A tyrosine is the only aromatic residue at this site on a DUF6074 family protein from Agrobacterium, a helical surface where small and aliphatic side chains mix with charged ones. The binder was a 113-residue nanobody, numbered here sequentially along its chain rather than by an antibody scheme. Every structure and outcome below came from a structural model, so the effects are plausible predictions that have not been verified by experiment.

Target sequence: MNSPPSECEIIVFPPSRQIGKARRLAELMIPLQIKEERKRAASYYSRQRDRFDIQMIAAGYSLERRKAELGLFEETLAIEMGRFVVKLAKQKKAEKAKQDERERVQE

Starting nanobody: EVQLVESGGGVVQPGGSLRLSCVASRIDFSTIFMAWYRQTPGNQRDWLATIFIGGGTGYADSVKGRFTVSRDNAKNTVYLQMNSLRPEDTALYYCRDMFSDYWGQGTLVTVSS

Folding the sequences together gives this model.
């Protein structure tokens, strides 16, 4: 008979500590939003949130603790999304400047 | 095309408070992530805060603890409550559907004595 599972043994990392997953999720979602595929982007977020909640329920987390963990993950995700949007805006500005110089030279 | 209208800016003394509003149209508000940015002359826009579909929020370090973002989906509106304002918070403030290229005209906040 197995000993009772510990919180660490059931869940690889609590959602609040998964910074790399937050970054990867932001990088998946932002291009979809730019392409106006908003429902797909929302679906990636909702599926990840649901997977975390299932894992935390299985680990015996209280509702209050699950909300706190998801809130911290969402805070990290918001930061990573904000950073990536600024990065893409800088890339777009640079690409536009190159295109504008091309058009000016062709005149 | 999304249309966003910011309002609530004004002049306030250091330590004061303001509440900014952002009304969005032509988008299903329940499926988007809204964010606040600000810009000073000659600088790029800085991200300040994001609010998620489910109400989760994230903040830039420079405003964490002083600014609070919230949303009212029935009114298609996002709010930015700004407390303990400092002169360096003086800027043109923008709301945005976080992932579109669309920017409104912004609302000016001036913090001076």
């Amino acid at each position: 008979m197995n000993s009772p599972p510990s919180e660490c043994e059931i869940i690889v990392f609590p959602p609040s500590r998964q910074i790399g997953k937050a970054r990867r999720l932001a990088e998946l979602m932002i291009p979809l939003q730019i392409k106006e595929e908003r429902k797909r982007a929302a679906s990636y977020y909702s599926r990840q949130r649901d997977r975390f909640d299932i894992q935390m329920i299985a680990a015996g987390y209280s509702l209050e603790r699950r909300k706190a963990e998801l809130g911290l993950f969402e805070e990290t995700l918001a930061i990573e999304m904000g950073r990536f949007v600024v990065k893409l805006a800088k890339q777009k500005k640079a690409e536009k400047a190159k295109q504008d110089e091309r058009e000016r030279v062709q005149e | 095309e999304v249309q966003l209208v910011e309002s609530g800016g004004g002049v306030v003394q250091p330590g004061g408070s303001l509440r900014l509003s952002c009304v969005a149209s032509r988008i299903d508000f329940s499926t988007i992530f809204m964010a606040w940015y600000r810009q000073t002359p000659g600088n790029q826009r800085d991200w300040l805060a994001t609010i998620f579909i489910g109400g989760g929020t994230g903040y830039a370090d420079s405003v964490k603890g002083r600014f609070t973002v919230s949303r009212d989906n029935a009114k298609n509106t996002v709010y930015l409550q700004m407390n303990s304002l400092r002169p360096e918070d003086t800027a043109l403030y923008y709301c945005r559907d976080m992932f579109s290229d669309y920017w409104g005209q912004g609302t000016l906040v001036t913090v001076s004595s």

The first step made G56E/D97Y, in the nanobody's CDR2 and CDR3. The starting design had no reliable pose, so neither old residue had a known partner. In this variant, the predicted interaction with the target was weakened. It too failed to settle anywhere, leaving no contacts to explain the result, and both mutations were dropped.

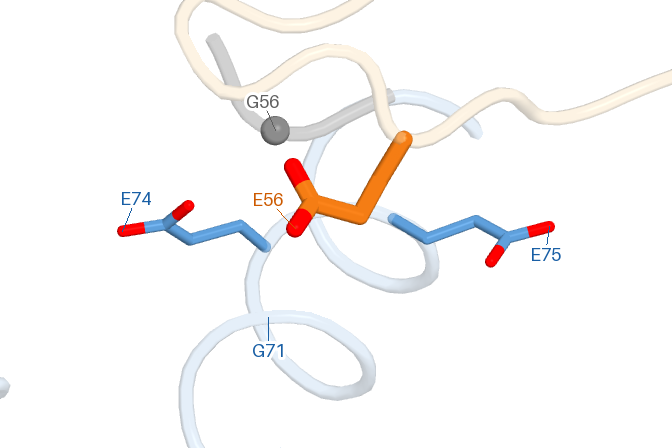
G56E near target G71, E74 and E75, with the old side chain in gray, the new one in orange and target residues in blue. Throughout, dashed lines are the polar contacts of just the one model drawn; the text counts only contacts that most of the models share.

I32A/M98L/F99L changed one CDR1 residue and two in CDR3, again with no established contacts. Our calculations indicated that the trio favored complex formation, and it became the running best. A defined pose appeared: L98 lay against target M81, L99 against target Q33 and A41, and A32 grazed target R38. The leucines may have fitted the helical surface better than their predecessors, but no single mutation could be credited.

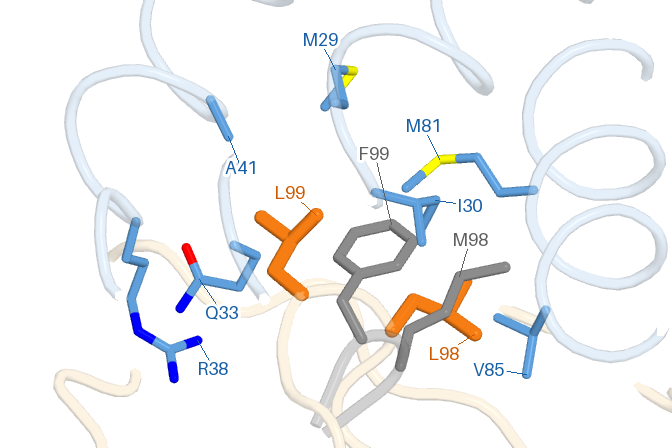
F99L and M98L among target M29, I30, Q33, R38, A41, M81 and V85.

G58S/L99S altered a CDR2 glycine that brushed target E75 and A78, along with the leucine resting on target Q33 and A41. This sequence was predicted to bind far more loosely. The pose became uncertain. Serine offers little of leucine's nonpolar surface, which was a likely cost, though the change at 58 may have contributed.

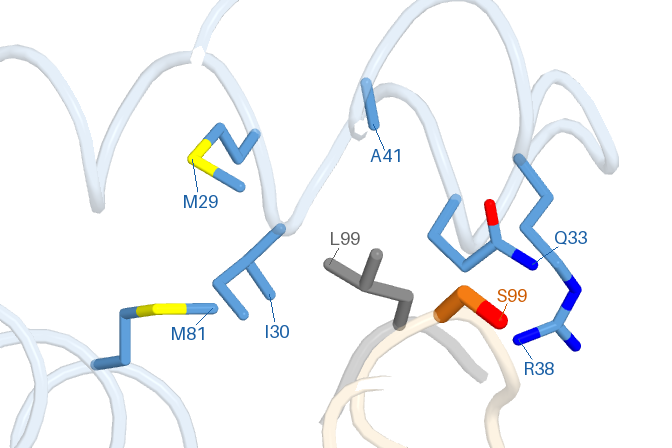
L99S, laid onto the earlier pose, with target M29, I30, Q33, R38, A41 and M81.

T50L replaced a CDR2 threonine that sat against target A78. Checked in silico, it looked like a downgrade. No dependable pose remained. Leucine is longer and has no hydroxyl, so it may have crowded a close approach to the target helix.

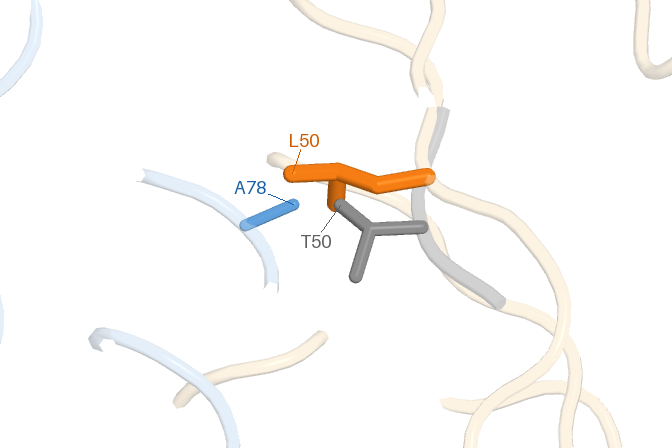
T50L beside target A78.

L99E put an acid in place of the CDR3 leucine touching target Q33 and A41. The modelled E99 form performed far worse than the running best. The model could no longer place it with confidence. As a lone mutation, it suggested that this position needed nonpolar packing, and that target R38 nearby could not repay the cost of partly burying a carboxylate.

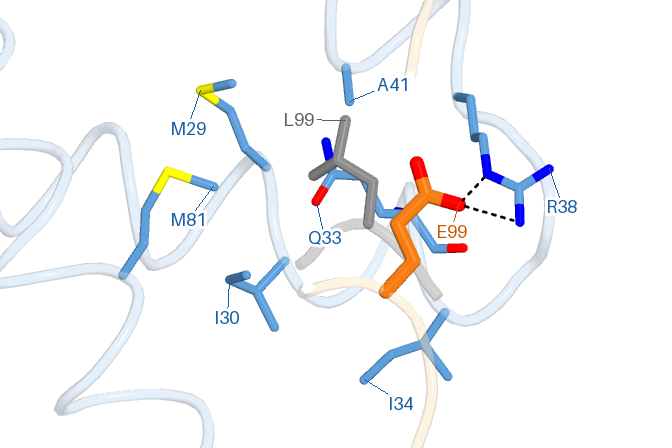
L99E with target M29, I30, Q33, I34, R38, A41 and M81.

In D28L/D97R/L98F, CDR1's D28 had lightly touched target R38 and K39, D97 had formed a salt bridge with target R38, and L98 had leaned on target M81. Predicted binding dropped sharply. The pose was lost. Removing two acids near a basic patch and facing arginine with arginine was probably unfavorable, although the bulkier phenylalanine could also have been responsible.

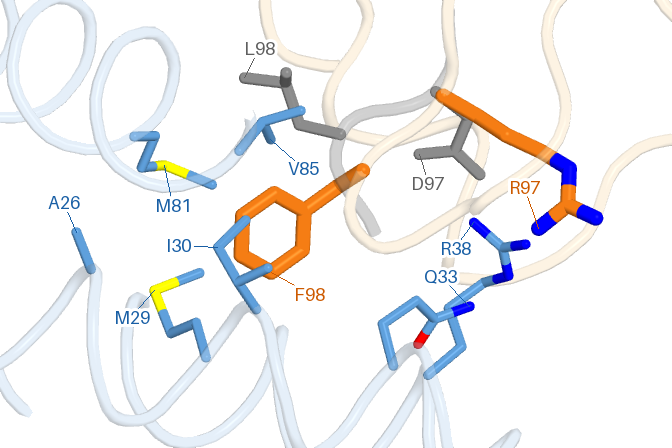
L98F and D97R, laid onto the earlier pose, near target M29, I30, Q33, R38, M81 and V85.

D28N/Y59R changed the same aspartate at the edge of target R38 and K39, plus a CDR2 tyrosine skimming target E75 and I79. The computed interaction was weakened. No clear pose survived. Such faint contacts explained little, though the shift toward positive charge may have suited the basic patch poorly.

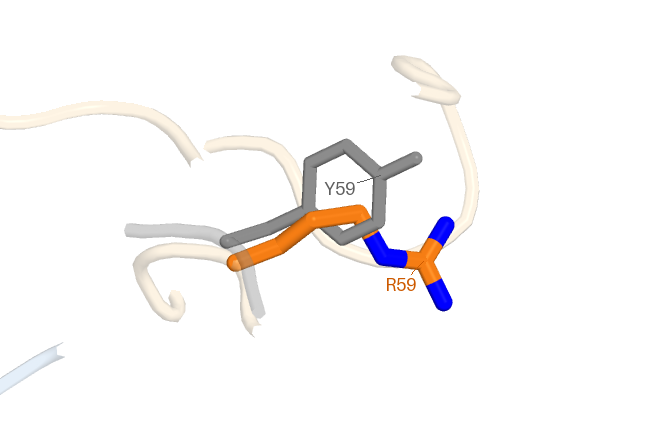
Y59R, with no target residue close enough to be drawn.

I27E/L99T replaced a CDR1 isoleucine grazing target R38 and, once more, the leucine on target Q33 and A41. Our calculations indicated that the pair strongly disfavored complex formation. The binder again lacked a credible placement. Threonine is shorter and more polar than leucine, consistent with the other losses at 99, but its effect was not separated from that of I27E.

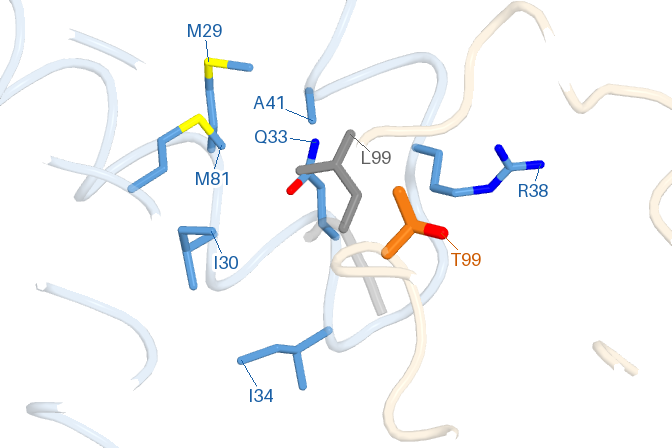
L99T with target M29, I30, Q33, I34, R38, A41 and M81.

I27S/I53V shrank two peripheral isoleucines, the first just reaching target R38 and the second, in CDR2, target A42. The sequence was predicted to bind about as tightly as before, and was not kept. S27 brushed target K35, while V53 had no stable partner. Binder D28 gained a salt bridge with target R38 and framework Y37 met target V85, but binder R26 also approached the like-charged R38, so gains and losses may have cancelled.

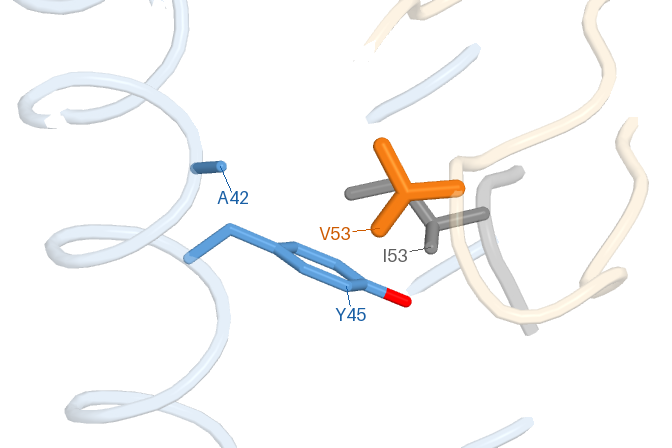
I53V near target A42 and Y45.

F52M exchanged a CDR2 ring that lay against target Y45, E74, L77 and A78. In silico it looked like a large upgrade, and it became the running best. Methionine kept Y45, L77 and A78, gave up E74 and reached target M81. Elsewhere, binder T31 gained a backbone hydrogen bond to target R38, T50 hydrogen-bonded to the backbone of target A78, and I53 met target Y45, while framework W47 left target A78. A slimmer, flexible side chain probably fitted this hydrophobic patch better and let the neighboring loops settle.

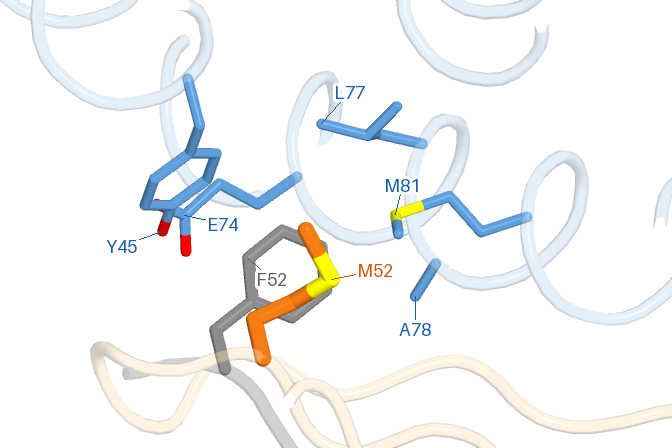
F52M among target Y45, E74, L77, A78 and M81.

G58L/L98F enlarged the glycine skirting target E75, A78 and I79, and the leucine now covering target M81 and G82. In the model, this form performed far worse than the running best. Its pose was unresolved. Either substitution could have been too bulky; every change at 58 and both trials of F98 had fared badly, but always alongside other mutations.

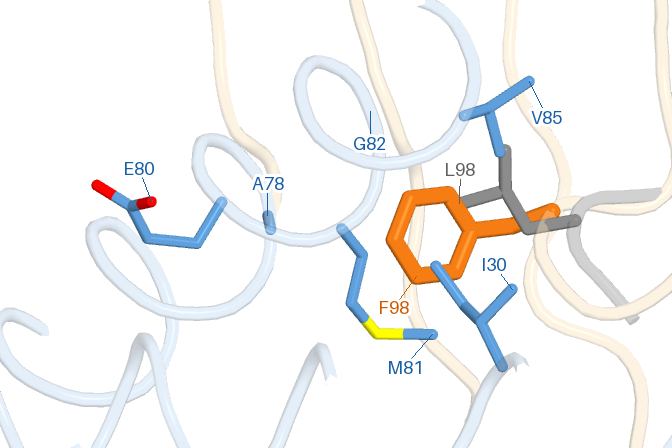
L98F, laid onto the earlier pose, with target I30, A78, E80, M81, G82 and V85.

T31Q/D101E changed a CDR1 threonine that hydrogen-bonded to target R38 and contacted R38 and A42, and a CDR3 aspartate barely reaching target K92. Predicted binding stayed level, and the running best was retained. Q31 lost the hydrogen bonds and only grazed those two residues, whereas the longer E101 formed a salt bridge with target K92 and lay against target Q33. One change plausibly paid for the other.

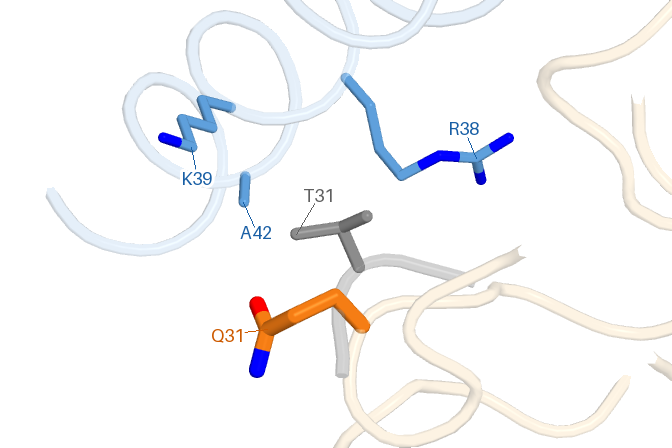
T31Q beside target R38, K39 and A42.

Y59N/L99Y replaced the tyrosine at the fringe of target I79 and the leucine now nestled against target I30, R38 and A41. The predicted interaction was greatly weakened. N59 still brushed I79, but Y99 traded I30 and A41 for target Q33, keeping R38. Binder M52 picked up target E74, while T31 lost its backbone hydrogen bond and Y37 its packing on target G82. The large ring may have levered the binder out of position, though Y59N was not tested alone.

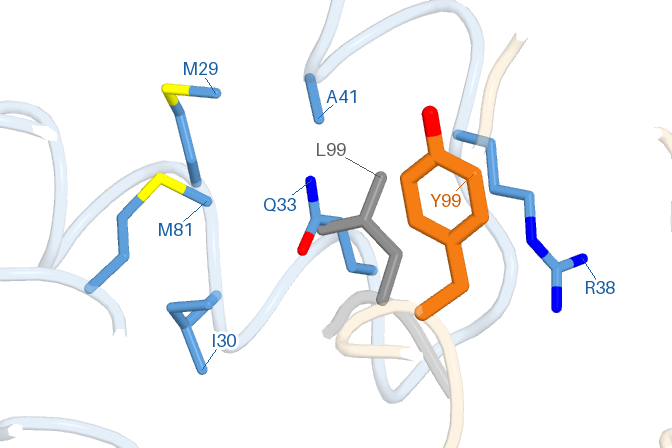
L99Y with target M29, I30, Q33, R38, A41 and M81.

G56S/D101P changed two marginal residues, the CDR2 glycine near target E74 and the CDR3 aspartate near target K92. Our calculations indicated that the pair favored complex formation, and it was carried forward. S56 lay against target E74 and hydrogen-bonded to it, and P101 rested on target Q33, although binder T31 lost its packing on target A42. A hydroxyl suits a carboxylate partner, and proline may have stiffened CDR3.

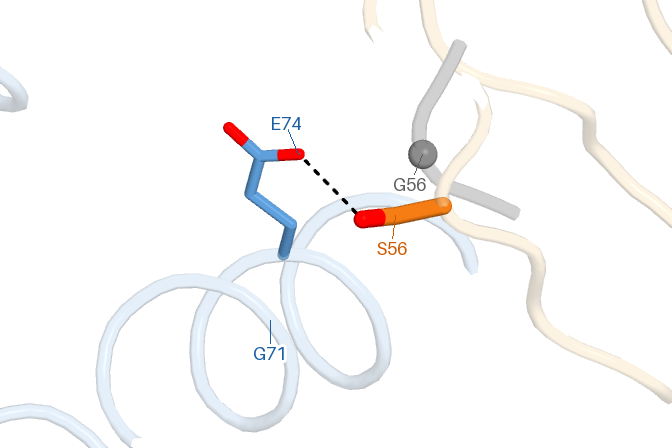
G56S near target G71 and E74.

S56G removed the serine bonded to target E74 while leaving the proline in place. This sequence was predicted to bind more loosely, so the serine stayed. Glycine hardly touched E74, and P101 slipped off target Q33, though framework Q44 gained target K90. The reversion showed that serine contributed in this background, probably through its hydrogen bond, but left the proline's own value unsettled.

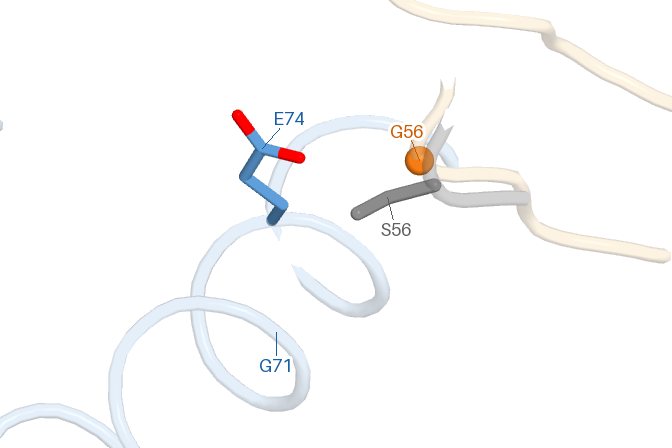
S56G near target G71 and E74.

M52L swapped the methionine spanning target Y45, L77, A78 and M81 for a branched side chain. Checked in silico, it looked like a wash, and methionine was kept. Leucine held L77 and A78 and added target E74, but lost Y45 and M81. Binder T31 and F33 both met target A42, and Q44 met target K90. The patch apparently accepted either medium-sized aliphatic residue.

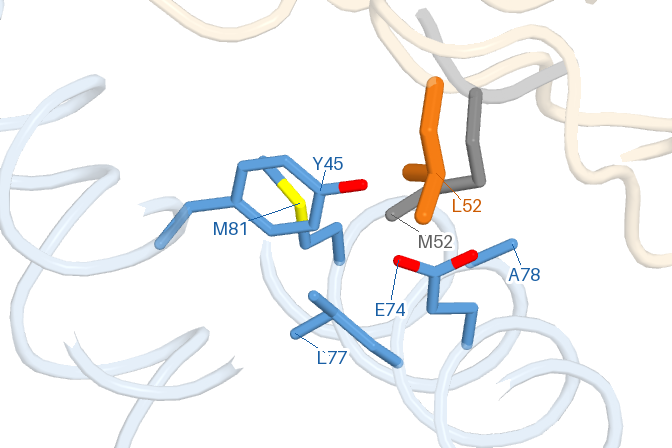
M52L among target Y45, E74, L77, A78 and M81.

The best design overall carried I32A/F52M/G56S/M98L/F99L/D101P. It had a confidently modelled interface and was predicted to bind far better than the start.

Final nanobody: EVQLVESGGGVVQPGGSLRLSCVASRIDFSTAFMAWYRQTPGNQRDWLATIMIGGSTGYADSVKGRFTVSRDNAKNTVYLQMNSLRPEDTALYYCRDLLSPYWGQGTLVTVSS

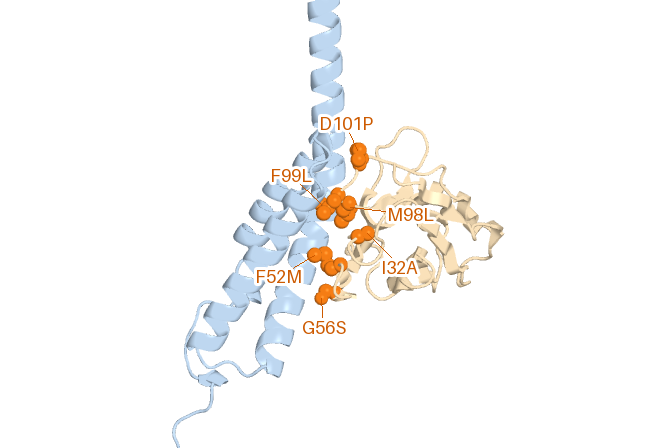
The whole final complex, with the target in pale blue, the binder in pale orange and side chains that differ from the start as orange spheres.

For this target, the predictions favored medium-sized nonpolar side chains at the center of the interface. Binder position 52 took methionine or leucine over phenylalanine at the patch around target L77 and A78, while L98 covered target M81 and G82, and L99 lay against target M29, R38 and A41. Unmutated residues extended that surface, with binder F33 on target M29, Y45 and M81, and framework Y37 and W47 along the helix bearing target G82.

Around this core, the model favored matched polar partners: binder S56 for target E74, a small T50 for the backbone of target A78, and D97 with T31 for target R38. Binder K64 also paired with target E75, and R96 with target Q33. Positions 27, 31, 53 and 101 appeared more forgiving, at least when changed in pairs. The clearest things to avoid were an acid at 99, leucine at 50 and a return to glycine at 56. On the weaker evidence of combined mutations, the predictions also argued against small polar residues at 99, aromatic rings at 98 or 99, any side chain at 58, and positive charge facing target R38.